# Editing a nanobody against a Eubacteriales protein

The target is the large polyvalent protein associated domain-containing protein from Eubacteriales.

Target sequence: MFKRRKGYTIEFDFPEKSTCNGYSVTCTYKYNKKIDKYALEMELKNKDIGDSFRIDRQEIDTQYISGNKDNIEDNVKRIVQQAMFSGFFDKYIKRYEYTVKCFEKGNEYYEQEYFKNN

Starting nanobody, numbered sequentially along the chain: DVQLVESGGGLVQPGGSLRLSCAASGFTFSDFPMGWFRQAPGKEREFIGAIDNIDNLPFYAVSEKGRFTISRDNSKNTLYLQMNSLRPEDTAVYYCAALDQGDDPDDSEVYWGQGTLVTVSS

This is the structural model for those sequences.
């Protein structure tokens, strides 16, 4: 997919040694003037099967993302990469895979049982 | 018996907002992951998002593009769905769901509410 209007979007792959290998992170960042913080919107995608999900918006103090505009992108990259190595995304991925798979199984069984009886 | 009762549905104009609630009873609410689904006329039931029971971590289907927020209040046994910037294609019956995870994923069960209708129309 081609995105022409997302000028502040960065994509990251997990390293091969990560337990999250096979996922990628897409981060869109924007300064929020009302709260004087950067809002990071992040989507995680399983590259093998194409499943993806979003996590809750992360709000980052400007003291961690400072400097001119060229430095801002580099600082966002550093923050997201540090989160990738610290296990921040790992807990979301583990929770998503277990919880969503269970909900999907339950939904499939409900629909199959309903149509089987009708 | 497990009961999930959705409320807050109704008619709203495009661009409007609604907050749906799901009142839960018959189980220890704080022990269950909770989710929201919807079903538009003629379509399959669609996953919207979920929130876990351990860290209250919410996660969403990408199709919603950040317009919806899931939260829970364990002191009120209530799950919420805040919907903003509503569009006609959001018209659907919205369902609350509770996941009884069990010790084994194959032993997991999902309990469903009866749904609340949201109609987005000018």
């Amino acid at each position: 997919m081609f995105k022409r209007r997302k000028g502040y979007t960065i994509e990251f792959d997990f390293p091969e040694k990560s337990t999250c290998n096979g996922y990628s992170v897409t981060c869109t960042y924007k300064y929020n003037k009302k709260i004087d913080k950067y809002a990071l919107e992040m989507e995680l995608k399983n590259k093998d099967i194409g499943d993806s999900f979003r996590i809750d918006r992360q709000e980052i103090d400007t003291q961690y993302i400072s400097g001119n505009k060229d430095n801002i992108e580099d600082n966002v990259k550093r923050i997201v990469q540090q989160a990738m190595f610290s296990g921040f995304f790992d807990k979301y991925i583990k929770r998503y895979e277990y919880t969503v798979k269970c909900f999907e199984k339950g939904n499939e069984y409900y629909e199959q049982e309903y149509f089987k009886n009708n | 018996d497990v009961q999930l009762v959705e409320s807050g549905g109704g008619l709203v104009q495009p661009g409007g907002s609604l907050r749906l609630s799901c009142a839960a009873s018959g189980f220890t609410f704080s022990d269950f992951p909770m989710g929201w689904f919807r079903q538009a006329p003629g379509k399959e039931r669609e996953f919207i998002g979920a929130i876990d029971n351990i860290d209250n971590l919410p996660f969403y289907a990408v199709s919603e593009k950040g317009r919806f927020t899931i939260s829970r209040d364990n002191s009120k046994n209530t799950l919420y769905l805040q919907m903003n910037s509503l569009r006609p294609e959001d018209t659907a019956v919205y369902y609350c769901a509770a996941l009884d995870q069990g010790d084994d994923p194959d032993d997991s069960e999902v309990y469903w509410g009866q749904g609340t209708l949201v109609t987005v129309s000018s």

All the structures and binding outcomes here are computed predictions, and none has been measured.

## The binder's loops along the target helix

In the V110F variant, the predicted bond with the target is about as strong as in the starting design, our first template. Binder V110, in CDR3, rests against target F103 and G106. The phenylalanine keeps both and reaches target C102, but binder A97, L99 and S108 each give up a contact. The larger ring seems merely to redistribute the packing, and the valine stays.

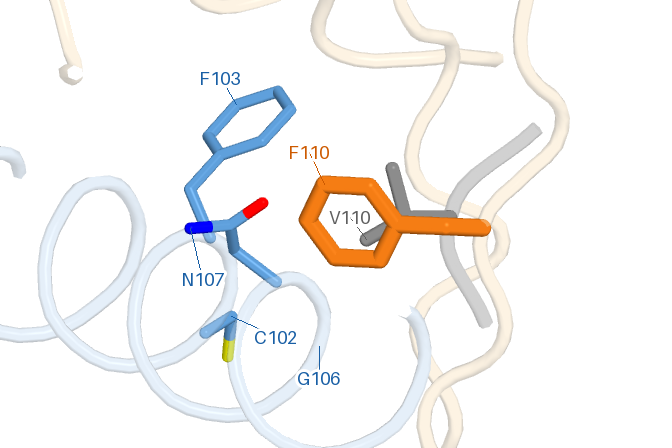
V110F beside target C102, F103, G106 and N107, with the old side chain in gray, the new one in orange and target residues in blue. Each close-up shows one of several predicted models, with close polar atoms joined by dashes; a bond that most other predictions lack is treated as absent in the text.

D52W on the target: a probable wash, by prediction. In CDR2, binder D52 forms a salt bridge with target R95, whereas the tryptophan lies against that arginine. Elsewhere, CDR3 gains contacts with target Y98 and K101, while binder F47, I54 and L99 lose some packing. The salt bridge appears replaceable in this setting, but the exchange brings no advantage and is not kept.

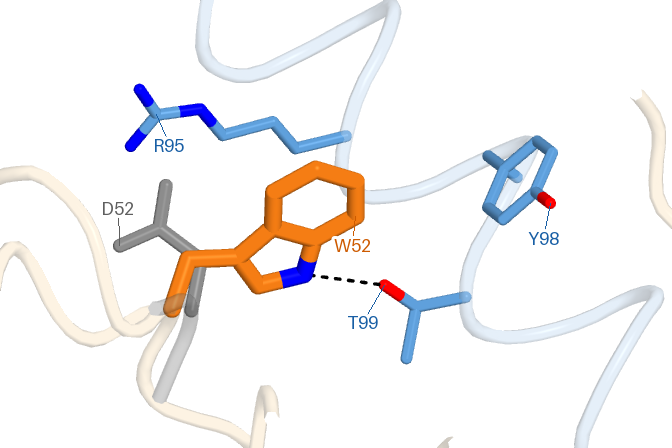
D52W with target R95, Y98 and T99.

If I54P is applied to the binder, binding is expected to stay flat. The CDR2 isoleucine leans on target R95, which the proline only grazes. Meanwhile binder D55 picks up a salt bridge with target K91, perhaps offsetting the loss. The template is unchanged.

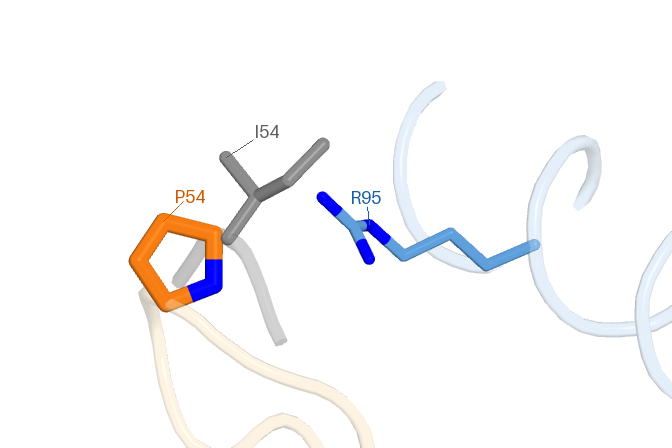
I54P next to target R95.

In the variant carrying L99F and G102A, modelled binding is about level with the template. Both edits are in CDR3. Binder L99 spans target T99, C102 and F103, and the phenylalanine holds only the latter two. Binder G102 brushes target Y98, while the alanine finds no lasting partner. As with V110F, binder A97 and S108 lose their contacts, suggesting that another ring here displaces its neighbours. Neither edit is retained.

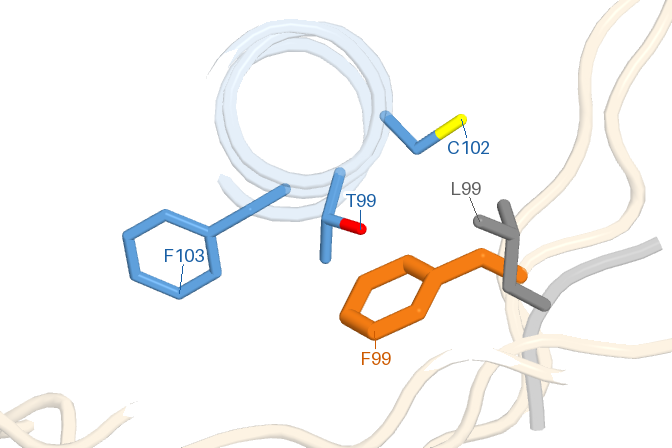
L99F with target T99, C102 and F103.

G35I with P105I: a probable impairment of predicted binding. In the template, binder G35 of CDR1 sits just within reach of target F103, and binder P105 of CDR3 lies on target Y98 and C102. The variant cannot be placed reliably, so there are no new contacts to read. Isoleucine may crowd the space that glycine leaves, or CDR3 may miss the rigidity of proline. Both edits are dropped.

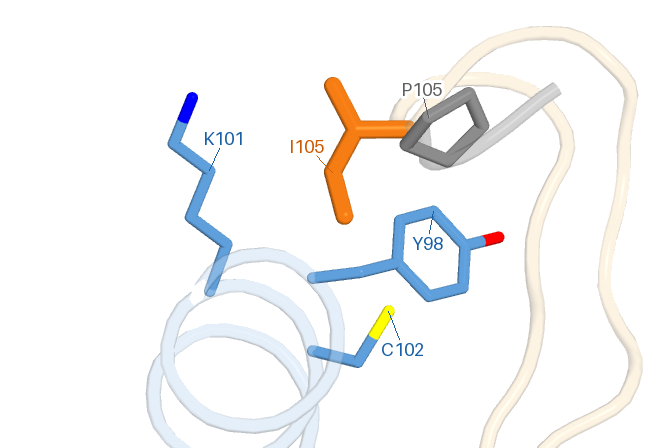
P105I with target Y98, K101 and C102.

If M34I and D52R are applied together, predicted binding falls steeply. Binder M34, in CDR1, has only a glancing contact with target F103, while binder D52 pairs with target R95. No dependable pose emerges after the edits. Setting one arginine opposite another is a plausible cause, since neutral tryptophan is tolerated there, but M34I could also disturb the nanobody's own core. We keep the template.

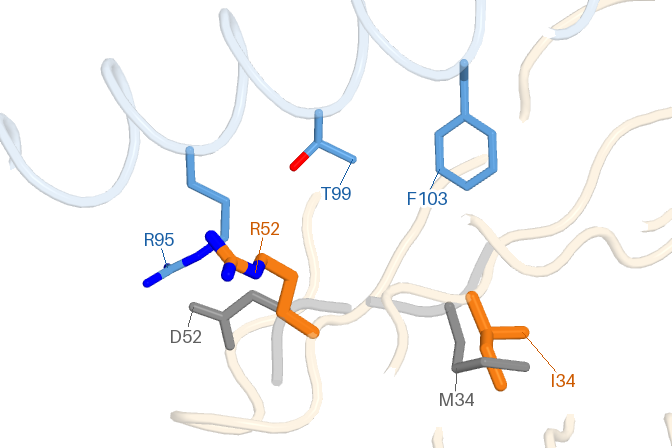
D52R and M34I with target R95, T99 and F103.

## The helix face from target K91 to K105

In the variant with D52E and D55W, the predicted bond is stronger than in the template. Both CDR2 aspartates originally form salt bridges with target R95. The longer E52 preserves its bridge and also packs against the arginine, while W55 spreads over target K91, Y92 and R95. Binder Q101 gains a hydrogen bond to target R95, and the backbone pairing of binder Y60 moves from target R54 to S52.

My reading is that one carboxylate is enough for this arginine, leaving the other position free to cover the tyrosine and the long aliphatic stems of the basic residues. The edits arrive together, so neither takes the credit alone. This variant becomes the template.

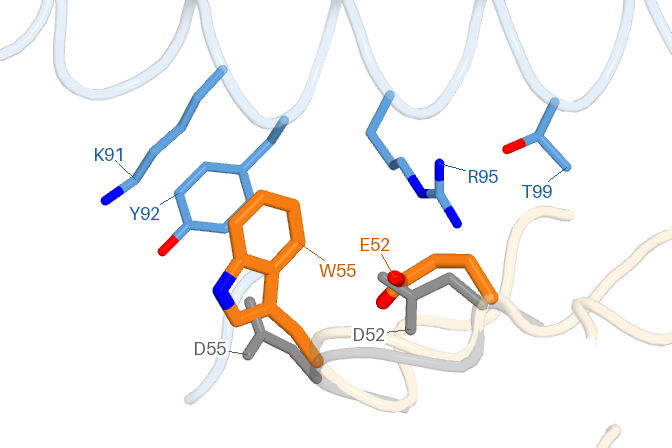
D55W and D52E with target K91, Y92, R95 and T99, the old binder superposed on the new pose.

Q101Y with D104W: a probable loss of predicted affinity. In CDR3, binder Q101 hydrogen-bonds to target R95 and touches target Y98. The tyrosine packs against both, but its hydrogen bond goes to target T99. Binder D104 has a backbone hydrogen bond with target Y98, a residue the tryptophan hardly meets. The added aromatic surface apparently fails to repay the original polar contacts, and the pair is set aside.

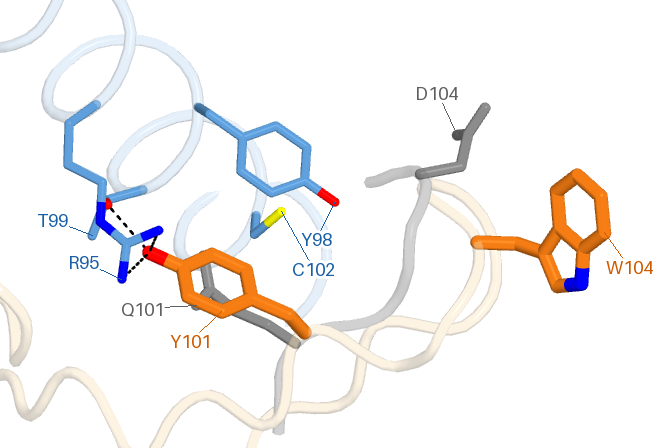
Q101Y and D104W with target R95, Y98, T99 and C102.

If S108I is applied to the binder, binding is predicted to go down. This CDR3 serine sits against target C102, and isoleucine keeps that contact while extending to target K105. The contacts do not explain the decline. Serine stays in the template.

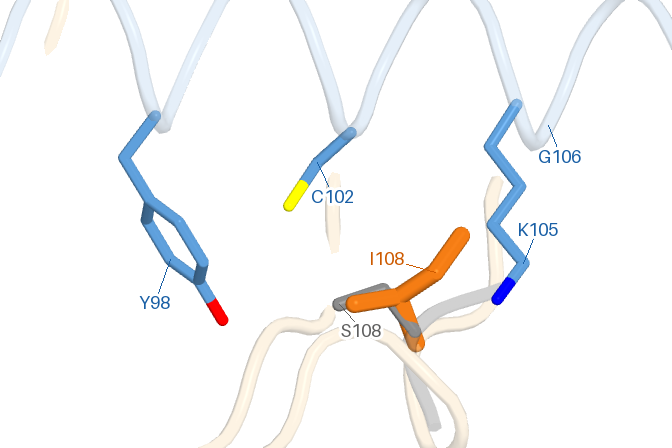
S108I with target Y98, C102, K105 and G106.

## CDR2 between the target's strand and helix

In the P58T variant, the computed bond with the target is stronger than in the template. Binder P58, in CDR2, only skims the target strand at S52, F53 and R54. Threonine makes a main-chain hydrogen bond with the backbone of target R54. Proline has no amide hydrogen and restricts the backbone, so its removal may matter more than the threonine side chain does. Farther off, binder P33 and F47 gain packing on target F103, while binder A97 loses it. P58T joins D52E and D55W in the template.

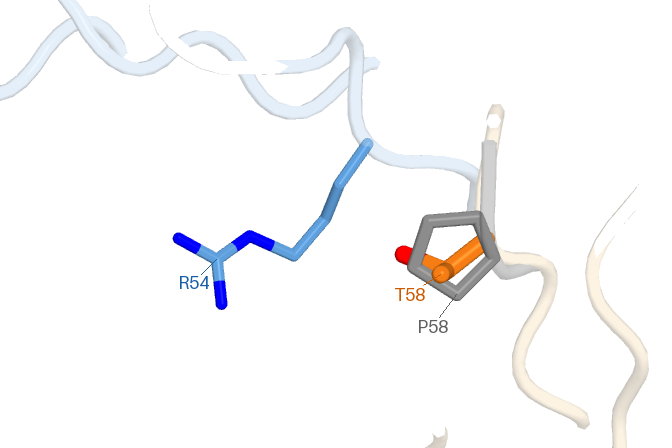
P58T beside target R54.

W55E with T58A: probably a severe impairment, according to the prediction. The glutamate trades the tryptophan's broad coverage of target K91, Y92 and R95 for a salt bridge to K91. The alanine still pairs through its backbone, but with target D56 instead of R54, and binder P33 and F47 come away from target F103. Lost aromatic packing and altered strand pairing could both contribute. The template keeps W55 and T58.

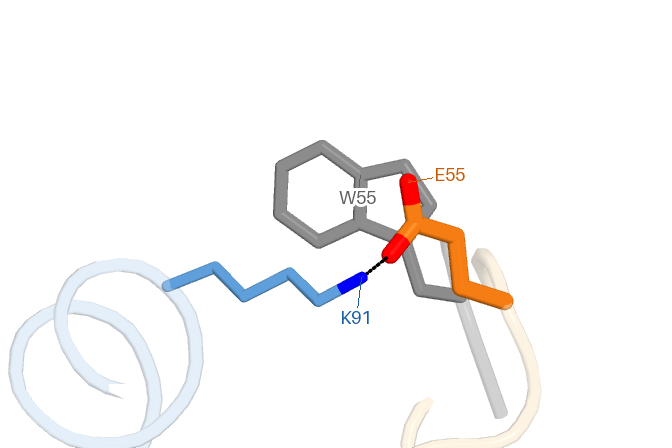
W55E with target K91, the old binder superposed on the new pose.

If N53M is applied to the binder, expected binding drops sharply. The CDR2 asparagine hydrogen-bonds to target R95, whereas methionine scarcely reaches it. New hydrogen bonds from binder E52 to target T99 and from binder N56 to target D56 do not make up the difference. As a single edit, this is good reason to suspect that the arginine needs a compact polar partner here. N53 is retained.

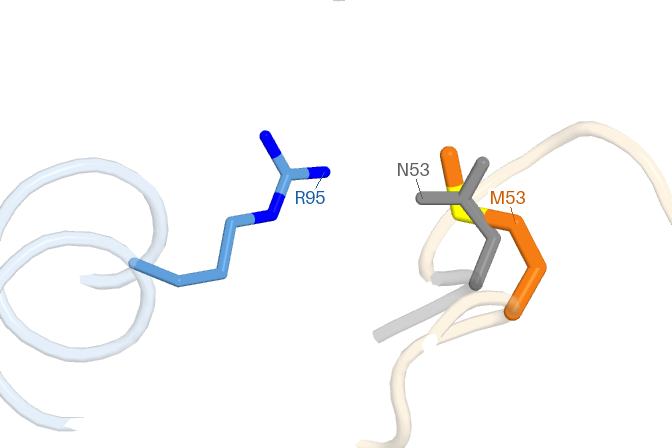
N53M next to target R95.

In the F59Y variant, the modelled bond is much weaker than in the template. Binder F59, in CDR2, lies between target F53 on the strand and Y96, T99 and V100 on the helix. Tyrosine touches the same residues, so its contacts alone give no explanation. I suspect the hydroxyl is costly to fit into this largely nonpolar site. Contacts also shift elsewhere, with binder D103 losing its backbone hydrogen bond to target Y98. The phenylalanine stays.

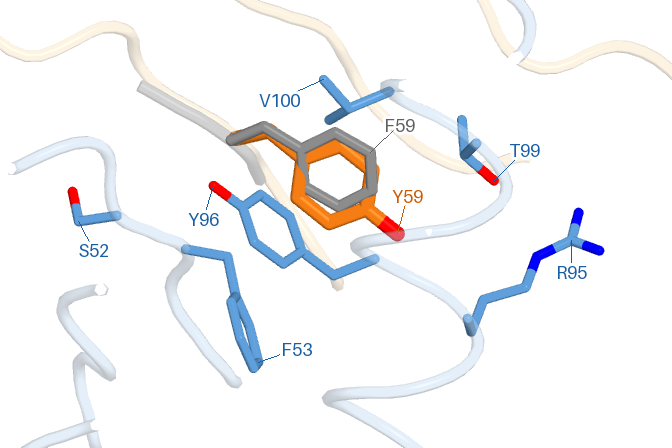
F59Y among target S52, F53, R95, Y96, T99 and V100.

W55D with P105V: a probable large setback for predicted binding. Aspartate restores the old salt bridge to target R95 but gives up the tryptophan's packing, and binder N53 loses its hydrogen bond to that arginine. In CDR3, valine retains the proline's contacts with target Y98, K101 and C102 and adds K105. The result echoes the W55E variant, though a change in CDR3 shape could also be responsible. Neither edit is carried forward.

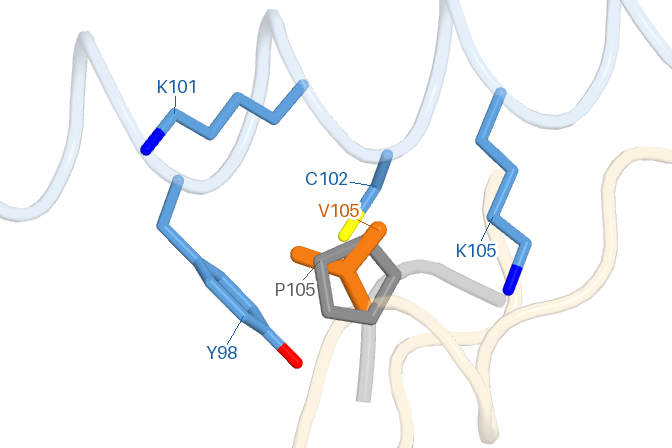
P105V with target Y98, K101, C102 and K105.

## Target F103 and the flanking charges

If P33Y and A97I are applied to the binder, binding is predicted to go down a long way. Binder P33, in CDR1, fits against target T99 and F103, and binder A97, at the base of CDR3, lies at the edge of that same phenylalanine. With both enlarged, the nanobody has no convincing placement. Crowding around the target ring seems likely, though I cannot assign it to either edit. The template stands.

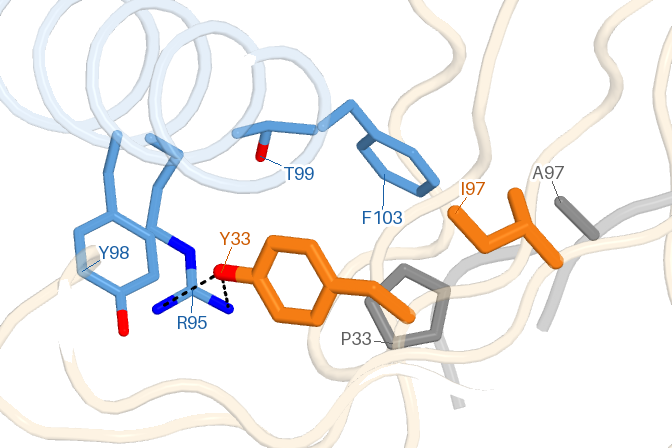
P33Y and A97I with target R95, Y98, T99 and F103.

In the variant with E52H and D106Y, the predicted bond is far weaker than in the template. Binder E52 in CDR2 pairs with target R95, and binder D106 in CDR3 with target K105. The edits remove both negative charges, and the resulting pose is too uncertain to interpret. Losing charge complementarity at both sites may be the cause, although D52W shows that an acid at binder position 52 is dispensable in the starting design. Both acids stay.

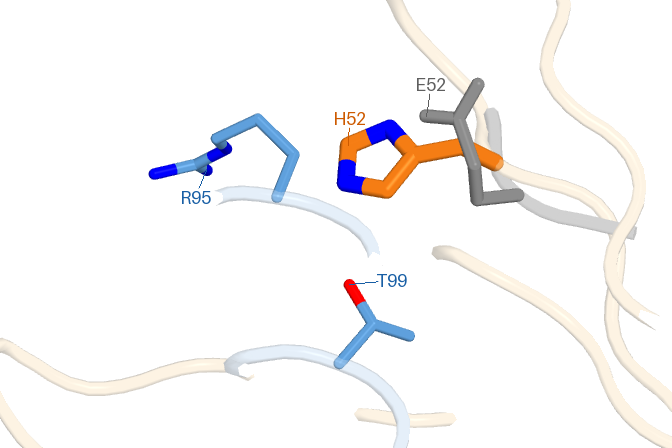
E52H with target R95 and T99.

If G35R is applied to the binder, computed binding falls heavily. The CDR1 glycine makes only marginal contact with target F103, and the arginine variant yields no trustworthy complex. Together with the earlier variant containing G35I, this suggests that the absence of a side chain leaves room the target ring needs. Burying a charge there would add to the cost. Glycine is kept.

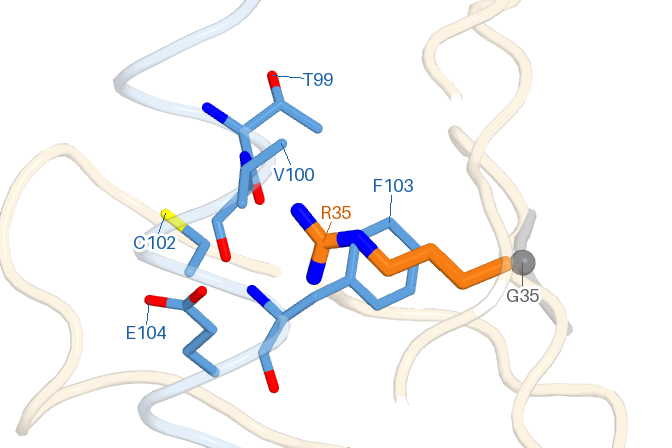
G35R with target T99, V100, C102, F103 and E104, the variant superposed on the earlier design's pose.

## The whole interface

The best design carries D52E, D55W and P58T. It is predicted to bind far better than the starting nanobody, and its interface is modelled with confidence.

Final sequence: DVQLVESGGGLVQPGGSLRLSCAASGFTFSDFPMGWFRQAPGKEREFIGAIENIWNLTFYAVSEKGRFTISRDNSKNTLYLQMNSLRPEDTAVYYCAALDQGDDPDDSEVYWGQGTLVTVSS

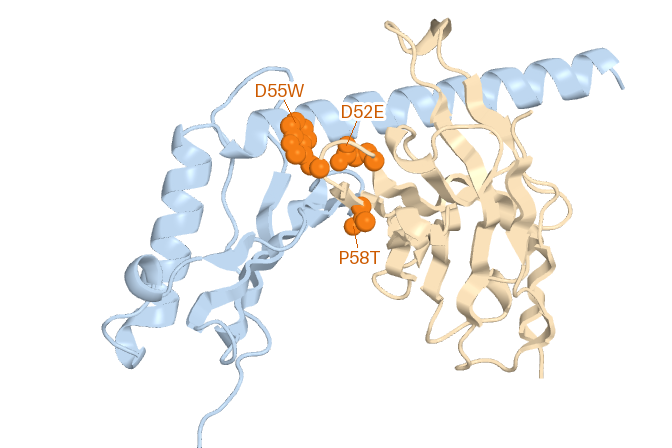
The final complex, with the target in pale blue, the binder in pale orange and the side chains that differ from the start as orange spheres.

The predictions favor a CDR2 that surrounds target R95 with mixed chemistry: an acid at binder position 52, a small hydrogen-bonding side chain at 53, and a broad aromatic at 55 that also covers target K91 and Y92. Along the target strand, they favor backbone pairing through binder positions 58 and 60, with threonine preferred to proline at 58. Between them, binder F59 joins strand to helix and fares much better without a hydroxyl.

Around target F103, the favored binder keeps P33, G35 and A97 small, with F37, F47, L99 and V110 supplying hydrophobic packing. In CDR3, it keeps Q101 and D104 for hydrogen bonds, P105 against the helix, a small S108, and D106 opposite target K105. Much of this evidence comes from paired edits, so the clearest things to avoid are the single changes G35R, N53M, F59Y and, less severely, S108I. More broadly, none of the variants that add bulk to CDR3 improves predicted binding, even when the new side chain touches more of the target.